# Reading changes to a nanobody against a DUF1492 protein

The target is a DUF1492 domain-containing protein from Holdemania, possibly just one domain of it. The site is a mostly helical surface with an adjoining loop, mixing charged and hydrophobic side chains.

Target sequence: MNKPLKCREQEGVIRYLTQCYRKSCQRLKLHRFLTPEKKQEHKDQQQCDELTVALYESALEAMPETYREIIVREFLDESADGWFYNYYTKSTFYRLRQRAIHEFMDCLNV

Starting nanobody: EVQLVESGGGLVQAGGSLRLSCVASGITFDSFYMAWYRQPPGNERDWVATIGTSFTSYADSVKGRFTVSRDNAKNTLYLQMNSLEPEDTATYYCWDVGTRIWGQGTLVTVSS

Predicted structure:
């Protein structure tokens, strides 16, 4: 059994993976405008980007919806600070946030 | 570059329906994460719905009433809004994860 990463470490991993996911999405969107020669030159990058997107979205899909919403709004979208006050107290939110981070990391175990 | 333009907003009576569109240029919709947000008057922007490569997700307040979808041939993201309530009154925005670009918004007003 692997010991879970500490909370600070898990948050760092999610932030890094989210940036990778964004970059992969952007490259895949632009790939369709490349010439056939350029598409062949970048095929390894395209395959890596497709895997990155698939893994990230599979982890989001596997999560309970409440935790998915927290991951998306905390790491992926442009939600304002304090978006959660409409739904949770601060203490409840940060407990759920830590559980959501842990769940996301568990879903990535492939 | 990438541009997102929302349309389809307007005035509708409670219980009515609208379909919002978000047209994208400079991107393709294949395998991409996009979302709808809304900003009610005097409030902060709030999440409505998400569409990814293989999943959709909805805020509890709209689940069962709103449906997000896309038509890749038209580079268009849709939000079908049914059983509208006055509380759905807001400016609706689409958002693209890859470039972090927002559209300009389309206003929906639901009268009672």
């Amino acid at each position: 059994m692997n010991k879970p990463l500490k909370c600070r470490e898990q948050e760092g991993v999610i932030r890094y993976l989210t940036q990778c996911y964004r970059k992969s999405c952007q490259r895949l969107k632009l790939h369709r405008f490349l010439t056939p020669e350029k598409k062949q030159e970048h095929k390894d990058q395209q395959q890596c980007d497709e895997l990155t997107v698939a893994l990230y979205e599979s982890a989001l899909e596997a999560m309970p919806e409440t935790y998915r919403e927290i991951i998306v709004r905390e790491f992926l979208d442009e939600s304002a600070d304090g978006w959660f006050y409409n739904y949770y107290t601060k203490s409840t939110f940060y407990r759920l946030r830590q559980r959501a981070i842990h769940e996301f990391m568990d879903c990535l175990n492939v | 570059e990438v541009q997102l333009v929302e349309s389809g907003g307007g005035l509708v009576q409670a219980g009515g329906s609208l379909r919002l569109s978000c047209v994208a240029s400079g991107i393709t919709f294949d395998s991409f994460y996009m979302a709808w947000y809304r900003q009610p008057p005097g409030n902060e922007r709030d999440w409505v719905a998400t569409i990814g490569t293989s999943f959709t997700s909805y805020a509890d307040s709209v689940k069962g009433r709103f449906t997000v979808s896309r038509d890749n041939a038209k580079n268009t993201l849709y939000l079908q809004m049914n059983s509208l309530e006055p509380e759905d009154t807001a400016t609706y925005y689409c958002w693209d994860v890859g470039t972090r670009i927002w559209g300009q918004g389309t206003l929906v007003t639901v009268s009672s």

Every structure and outcome here comes from computation, and no affinity has been measured. Residues are numbered sequentially along each chain, without an antibody numbering scheme. Each candidate changes the baseline, the best design so far, and is compared with it.

## S54H

Problem: What does histidine do in place of this CDR2 serine?

Solution: S54H is predicted to be tolerated, with little difference either way. The serine hydrogen-bonds to target E61, whereas histidine only grazes target E57 and E61, so that bond seems dispensable. The baseline stays.

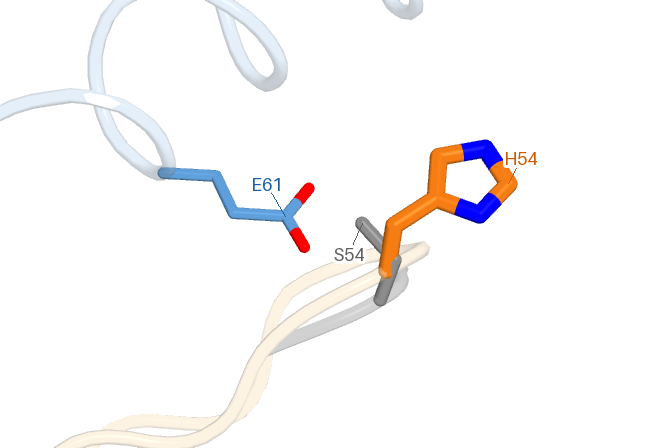
S54H beside target E61, with the old side chain gray, the new one orange and target residues blue. These views use one predicted model apiece and draw its polar contacts as dashes; the text counts only contacts that most of the models share.

## Y33L/G98A

Problem: How does a smaller CDR1 side chain fare alongside an added methyl group in CDR3?

Solution: Computed binding goes up, and Y33L/G98A becomes the baseline. Binder Y33 lies against target L60, V72 and L76, while leucine meets Y21 and L76. Alanine, like glycine, only brushes target R22, C25, Q26 and K29. Hydrogen bonding to target D77 passes from binder Y37 to W47 and T50. Leucine may seat better on this hydrophobic patch, but neither change is tested alone.

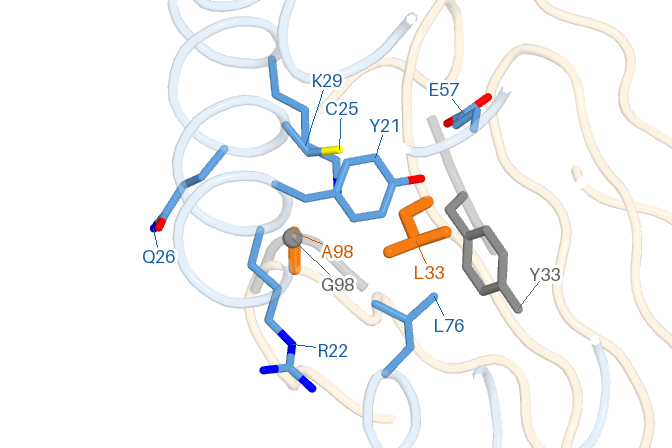
Y33L/G98A with target Y21, C25, K29 and L76.

## G52M/F55L

Problem: What follows from enlarging one CDR2 residue and shrinking another?

Solution: G52M/F55L is predicted to be severely damaging and is dropped. In the baseline, binder G52 skims target E57, and F55 rests on target E57, L60 and E61. The variant cannot be placed reliably. Crowding by methionine or loss of the aromatic ring could be responsible.

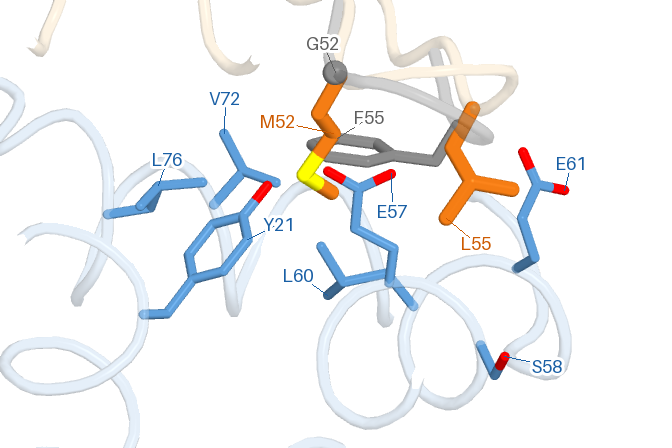
G52M/F55L laid onto the baseline pose, near target E57, L60 and E61.

## F32N/F55I

Problem: What happens when phenylalanines in CDR1 and CDR2 are replaced together?

Solution: Predicted affinity is far lower for F32N/F55I, so the baseline stands. Binder F32 covers target L28 and K29, and F55 covers target E57, L60 and E61. No dependable pose emerges. Polar asparagine and smaller isoleucine may each weaken a nonpolar contact.

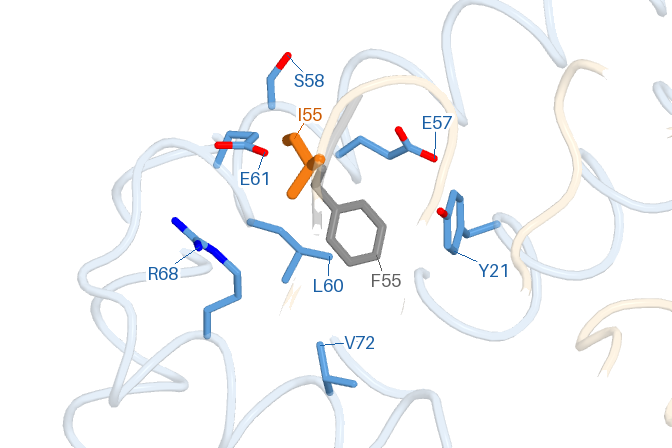
F55I laid onto the baseline pose, near target E57, L60 and E61.

## F32P/S54A

Problem: How does proline in CDR1 combine with alanine in CDR2?

Solution: The calculation strongly disfavors F32P/S54A, which is set aside with its pose uncertain. It removes the ring lying on target L28 and K29 and the hydroxyl that, in this baseline, bonds to target E57. Since binder position 54 accepts histidine, proline is the likelier cause, though this is an inference.

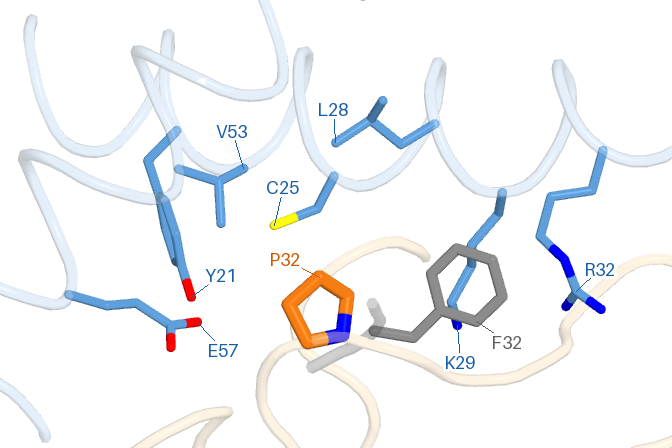
F32P with target C25, L28 and K29.

## F29S

Problem: What is the effect of trading this CDR1 ring for a hydroxyl?

Solution: Computed binding goes down with F29S, and it is not kept. Binder F29 has no lasting target contact, and serine hardly reaches target K29. Binder T28 gains a backbone hydrogen bond to that lysine, and F32 gains contact with target R32. These contacts do not explain the decline.

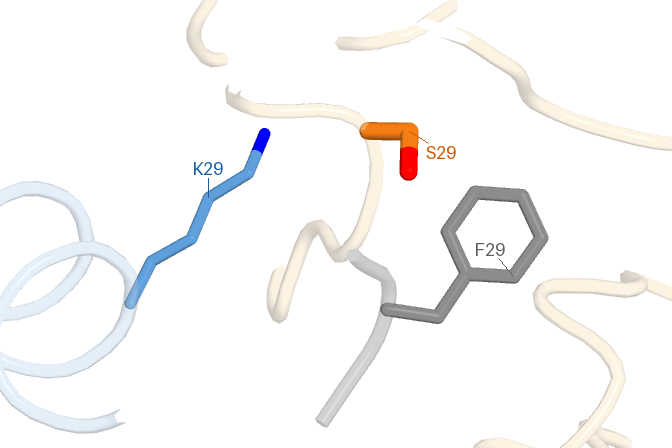
F29S near target K29, with the old binder laid onto the new pose.

## D30P

Problem: How does the design respond to proline at this CDR1 position?

Solution: D30P is predicted to be damaging and is discarded. Binder D30 holds no steady contact in this baseline, yet the variant's placement becomes unreliable. Proline restricts the backbone and removes its amide hydrogen, which may disturb the loop.

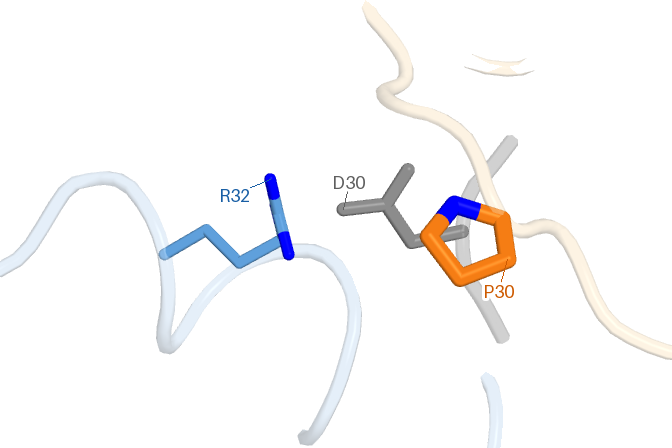
D30P near target R32.

## S57M/Y58H

Problem: What comes of changing these neighbors at the end of CDR2?

Solution: Predicted affinity is about the same for S57M/Y58H, leaving the baseline in place. Methionine extends the serine's contact with target R68 to E69 and V72, while histidine loses the tyrosine's faint touch on E69. Binder D46 loses its salt bridge with target R73, and W47 its bond to D77. Gains and losses may cancel.

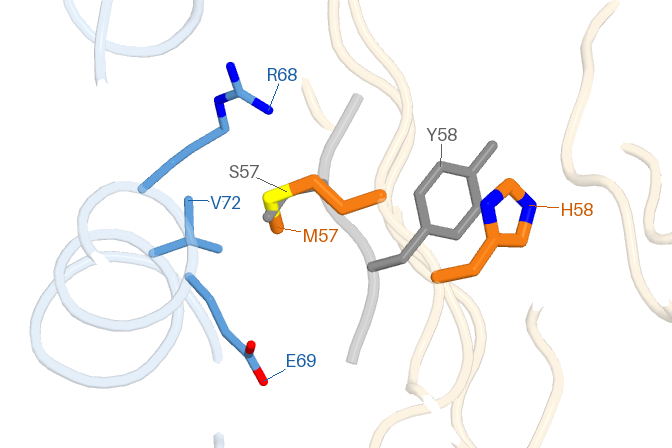
S57M/Y58H with target R68, E69 and V72.

## S31I/V97G

Problem: What results from adding bulk in CDR1 while removing it in CDR3?

Solution: S31I/V97G is predicted to be advantageous and becomes the baseline. Binder V97 only skims target R22, L76 and D77, whereas glycine's backbone hydrogen-bonds to R22. Isoleucine, like the serine, makes little contact, but nearby binder F29 now leans on target K29, and D30 bonds to it through the backbone. Both loops may settle closer, so the credit cannot be divided.

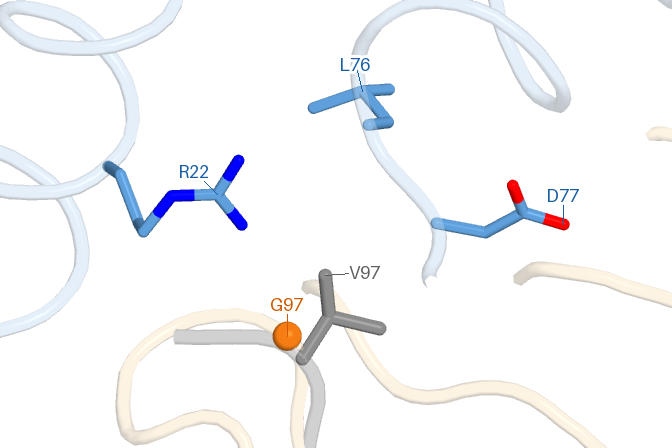
V97G with target R22, L76 and D77.

## F55R/D96W

Problem: How does arginine in CDR2 fare with tryptophan in CDR3?

Solution: Computed binding falls sharply, and F55R/D96W is dropped. Binder F55 no longer offers its ring to target E57, L60 and E61, and the acid that paired binder D96 with target K29 is gone. Arginine might seem suited to the glutamates, but the pair yields no trustworthy pose.

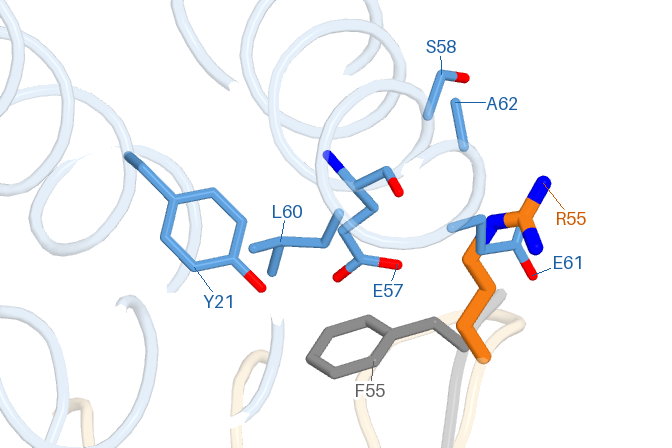
F55R laid onto the baseline pose, near target E57, L60 and E61.

## F32P/A98G

Problem: What if CDR1 takes proline while position 98 returns to glycine?

Solution: F32P/A98G is disfavored by the calculation and is not retained. Binder F32 lies against target C25, L28 and K29, and A98 now sits on C25, Q26 and K29, each also making a backbone hydrogen bond. Both replacements only brush this helix, and binder D30 loses its bonds to target K29. Thinner packing plausibly explains the result.

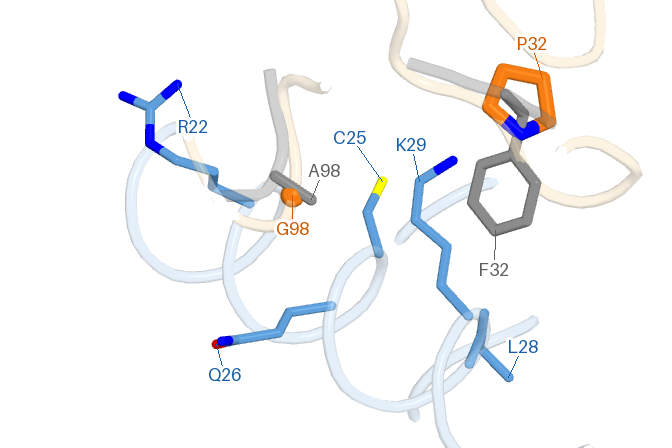
F32P/A98G with target C25, Q26, L28 and K29.

## F29L/G97I

Problem: What do aliphatic side chains do at these CDR1 and CDR3 positions?

Solution: Predicted affinity is much lower with F29L/G97I, so the baseline holds. Leucine keeps little of the phenylalanine's contact with target K29. Isoleucine reaches target L76 but lacks glycine's backbone bond to R22, and binder D30 again lets go of target K29. The new hydrophobic contact apparently cannot offset these losses.

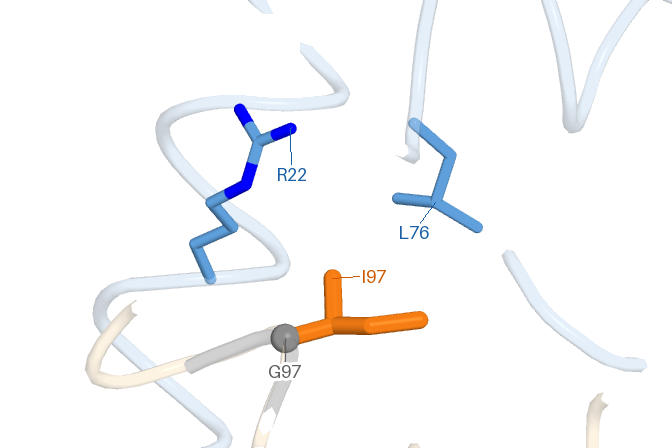
G97I with target R22 and L76.

## T28G

Problem: What does removing this CDR1 side chain do?

Solution: The calculation favors T28G, making it the baseline. Threonine rests on target F33, while glycine only grazes target K29, L30 and F33. The contacts offer no clear reason for the gain, though extra backbone freedom might help the loop fit.

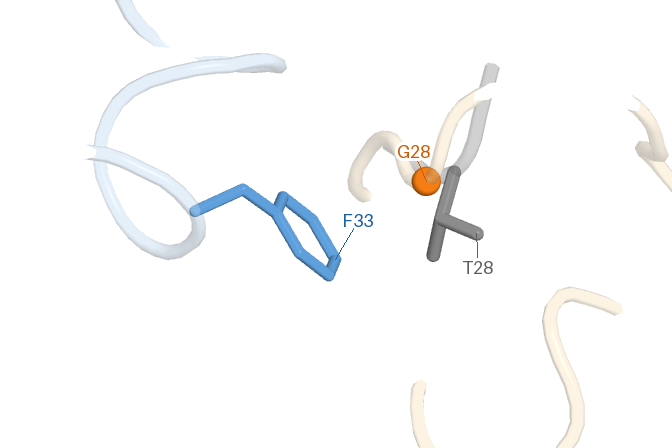
T28G beside target F33.

## L33I/R100P

Problem: How does a leucine isomer in CDR1 combine with proline in CDR3?

Solution: L33I/R100P is predicted to be damaging and is left behind. Binder L33 contacts target Y21, R22, C25 and L76. Isoleucine keeps Y21 and L76 and adds E57 as the pose shifts. Proline removes the arginine's like-charge approach to target R22, but also its salt bridge with E78. Binder D30 loses its bonds to target K29 too. Either change could be responsible.

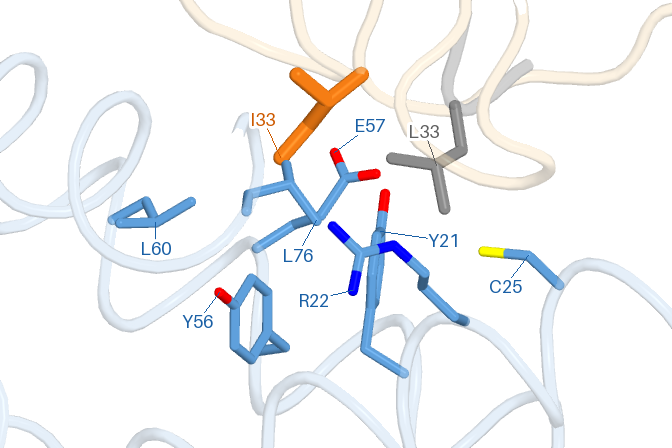
L33I with target Y21, R22, C25, E57 and L76.

## F29S/F32I

Problem: What happens when both CDR1 phenylalanines are replaced?

Solution: Predicted affinity is higher, and F29S/F32I is carried forward. Binder position 29 swaps packing on target K29 for a hydrogen bond to target R32. Isoleucine preserves the ring's contacts with target C25, L28 and K29. Backbone bonds form from binder G28 to target K29 and from T56 to target E61 and R68. F29S alone is disfavored on an earlier baseline, so its effect may depend on its neighbors, or isoleucine may supply the gain.

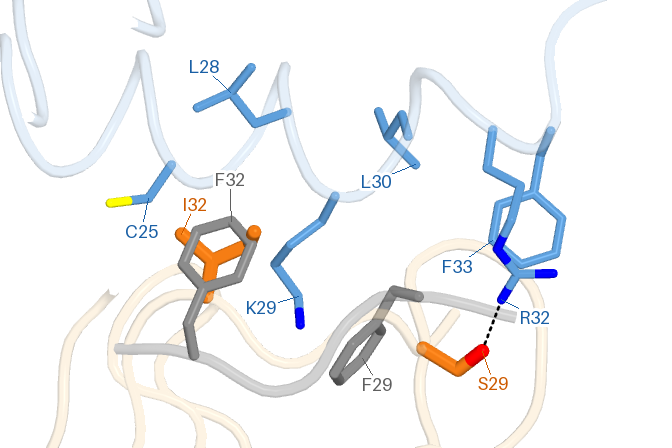
F29S/F32I with target C25, L28, K29 and R32.

## F55L/G97F

Problem: What follows from removing a ring in CDR2 and adding one in CDR3?

Solution: Computed binding drops steeply for F55L/G97F, which is not adopted and has no reliable pose. Leucine offers less surface to target E57, L60 and E61, and phenylalanine may crowd the spot where glycine's backbone bonds to target R22. Their effects cannot be separated.

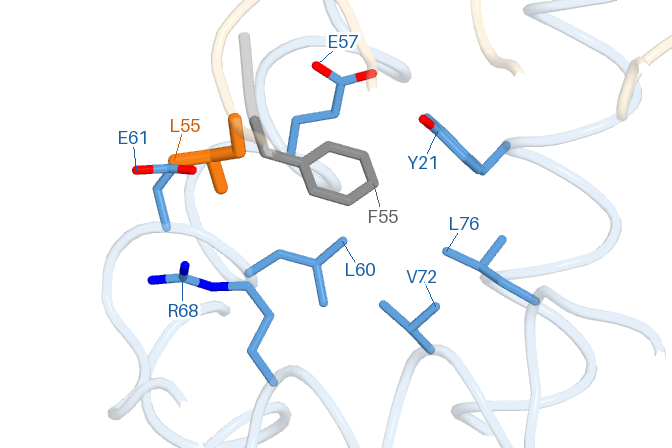
F55L laid onto the baseline pose, near target E57, L60 and E61.

## What the target wants

The best design carries T28G/F29S/S31I/F32I/Y33L/V97G/G98A. The calculation favors it strongly over the start and models its interface with confidence.

Final nanobody: EVQLVESGGGLVQAGGSLRLSCVASGIGSDIILMAWYRQPPGNERDWVATIGTSFTSYADSVKGRFTVSRDNAKNTLYLQMNSLEPEDTATYYCWDGATRIWGQGTLVTVSS

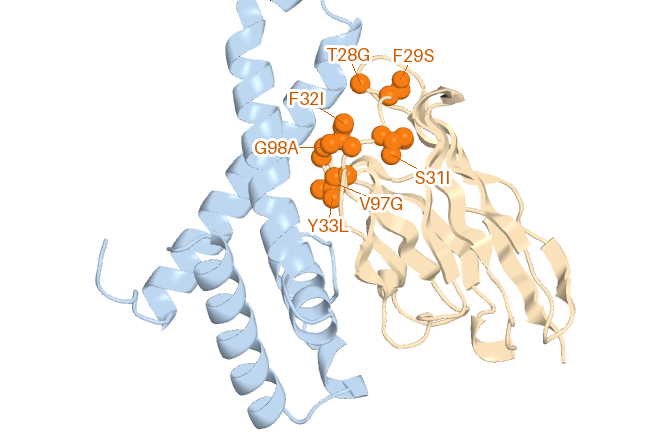
The final complex, with the target pale blue, the binder pale orange and side chains that differ from the start as orange spheres.

In CDR1, the predictions favor glycine at binder position 28 and hydrophobic residues at 32 and 33: isoleucine against target C25, L28 and K29, and leucine against Y21 and L76. Polar binder S29 and D30 engage target R32, although the serine's value appears to depend on context.

In CDR2, they favor keeping aromatic F55 against target E57, L60 and E61, flanked by hydrogen bonds from binder T53, S54 and T56. Every candidate replacing F55 is strongly disfavored, though each carries a second change. Binder positions 54, 57 and 58 appear more forgiving.

In CDR3, they favor small residues at 97 and 98, whose backbones reach target R22 and Q26, while binder D96 and R100 pair with target K29 and E78. The framework contributes too, with binder Y37 and W47 against target D77, and D46 and K63 forming salt bridges with target R73 and E65.

The predictions argue against proline at binder position 30 and, on evidence from paired changes only, against proline or asparagine at 32, bulk at 52 or 97, and giving up the charges at 96 and 100.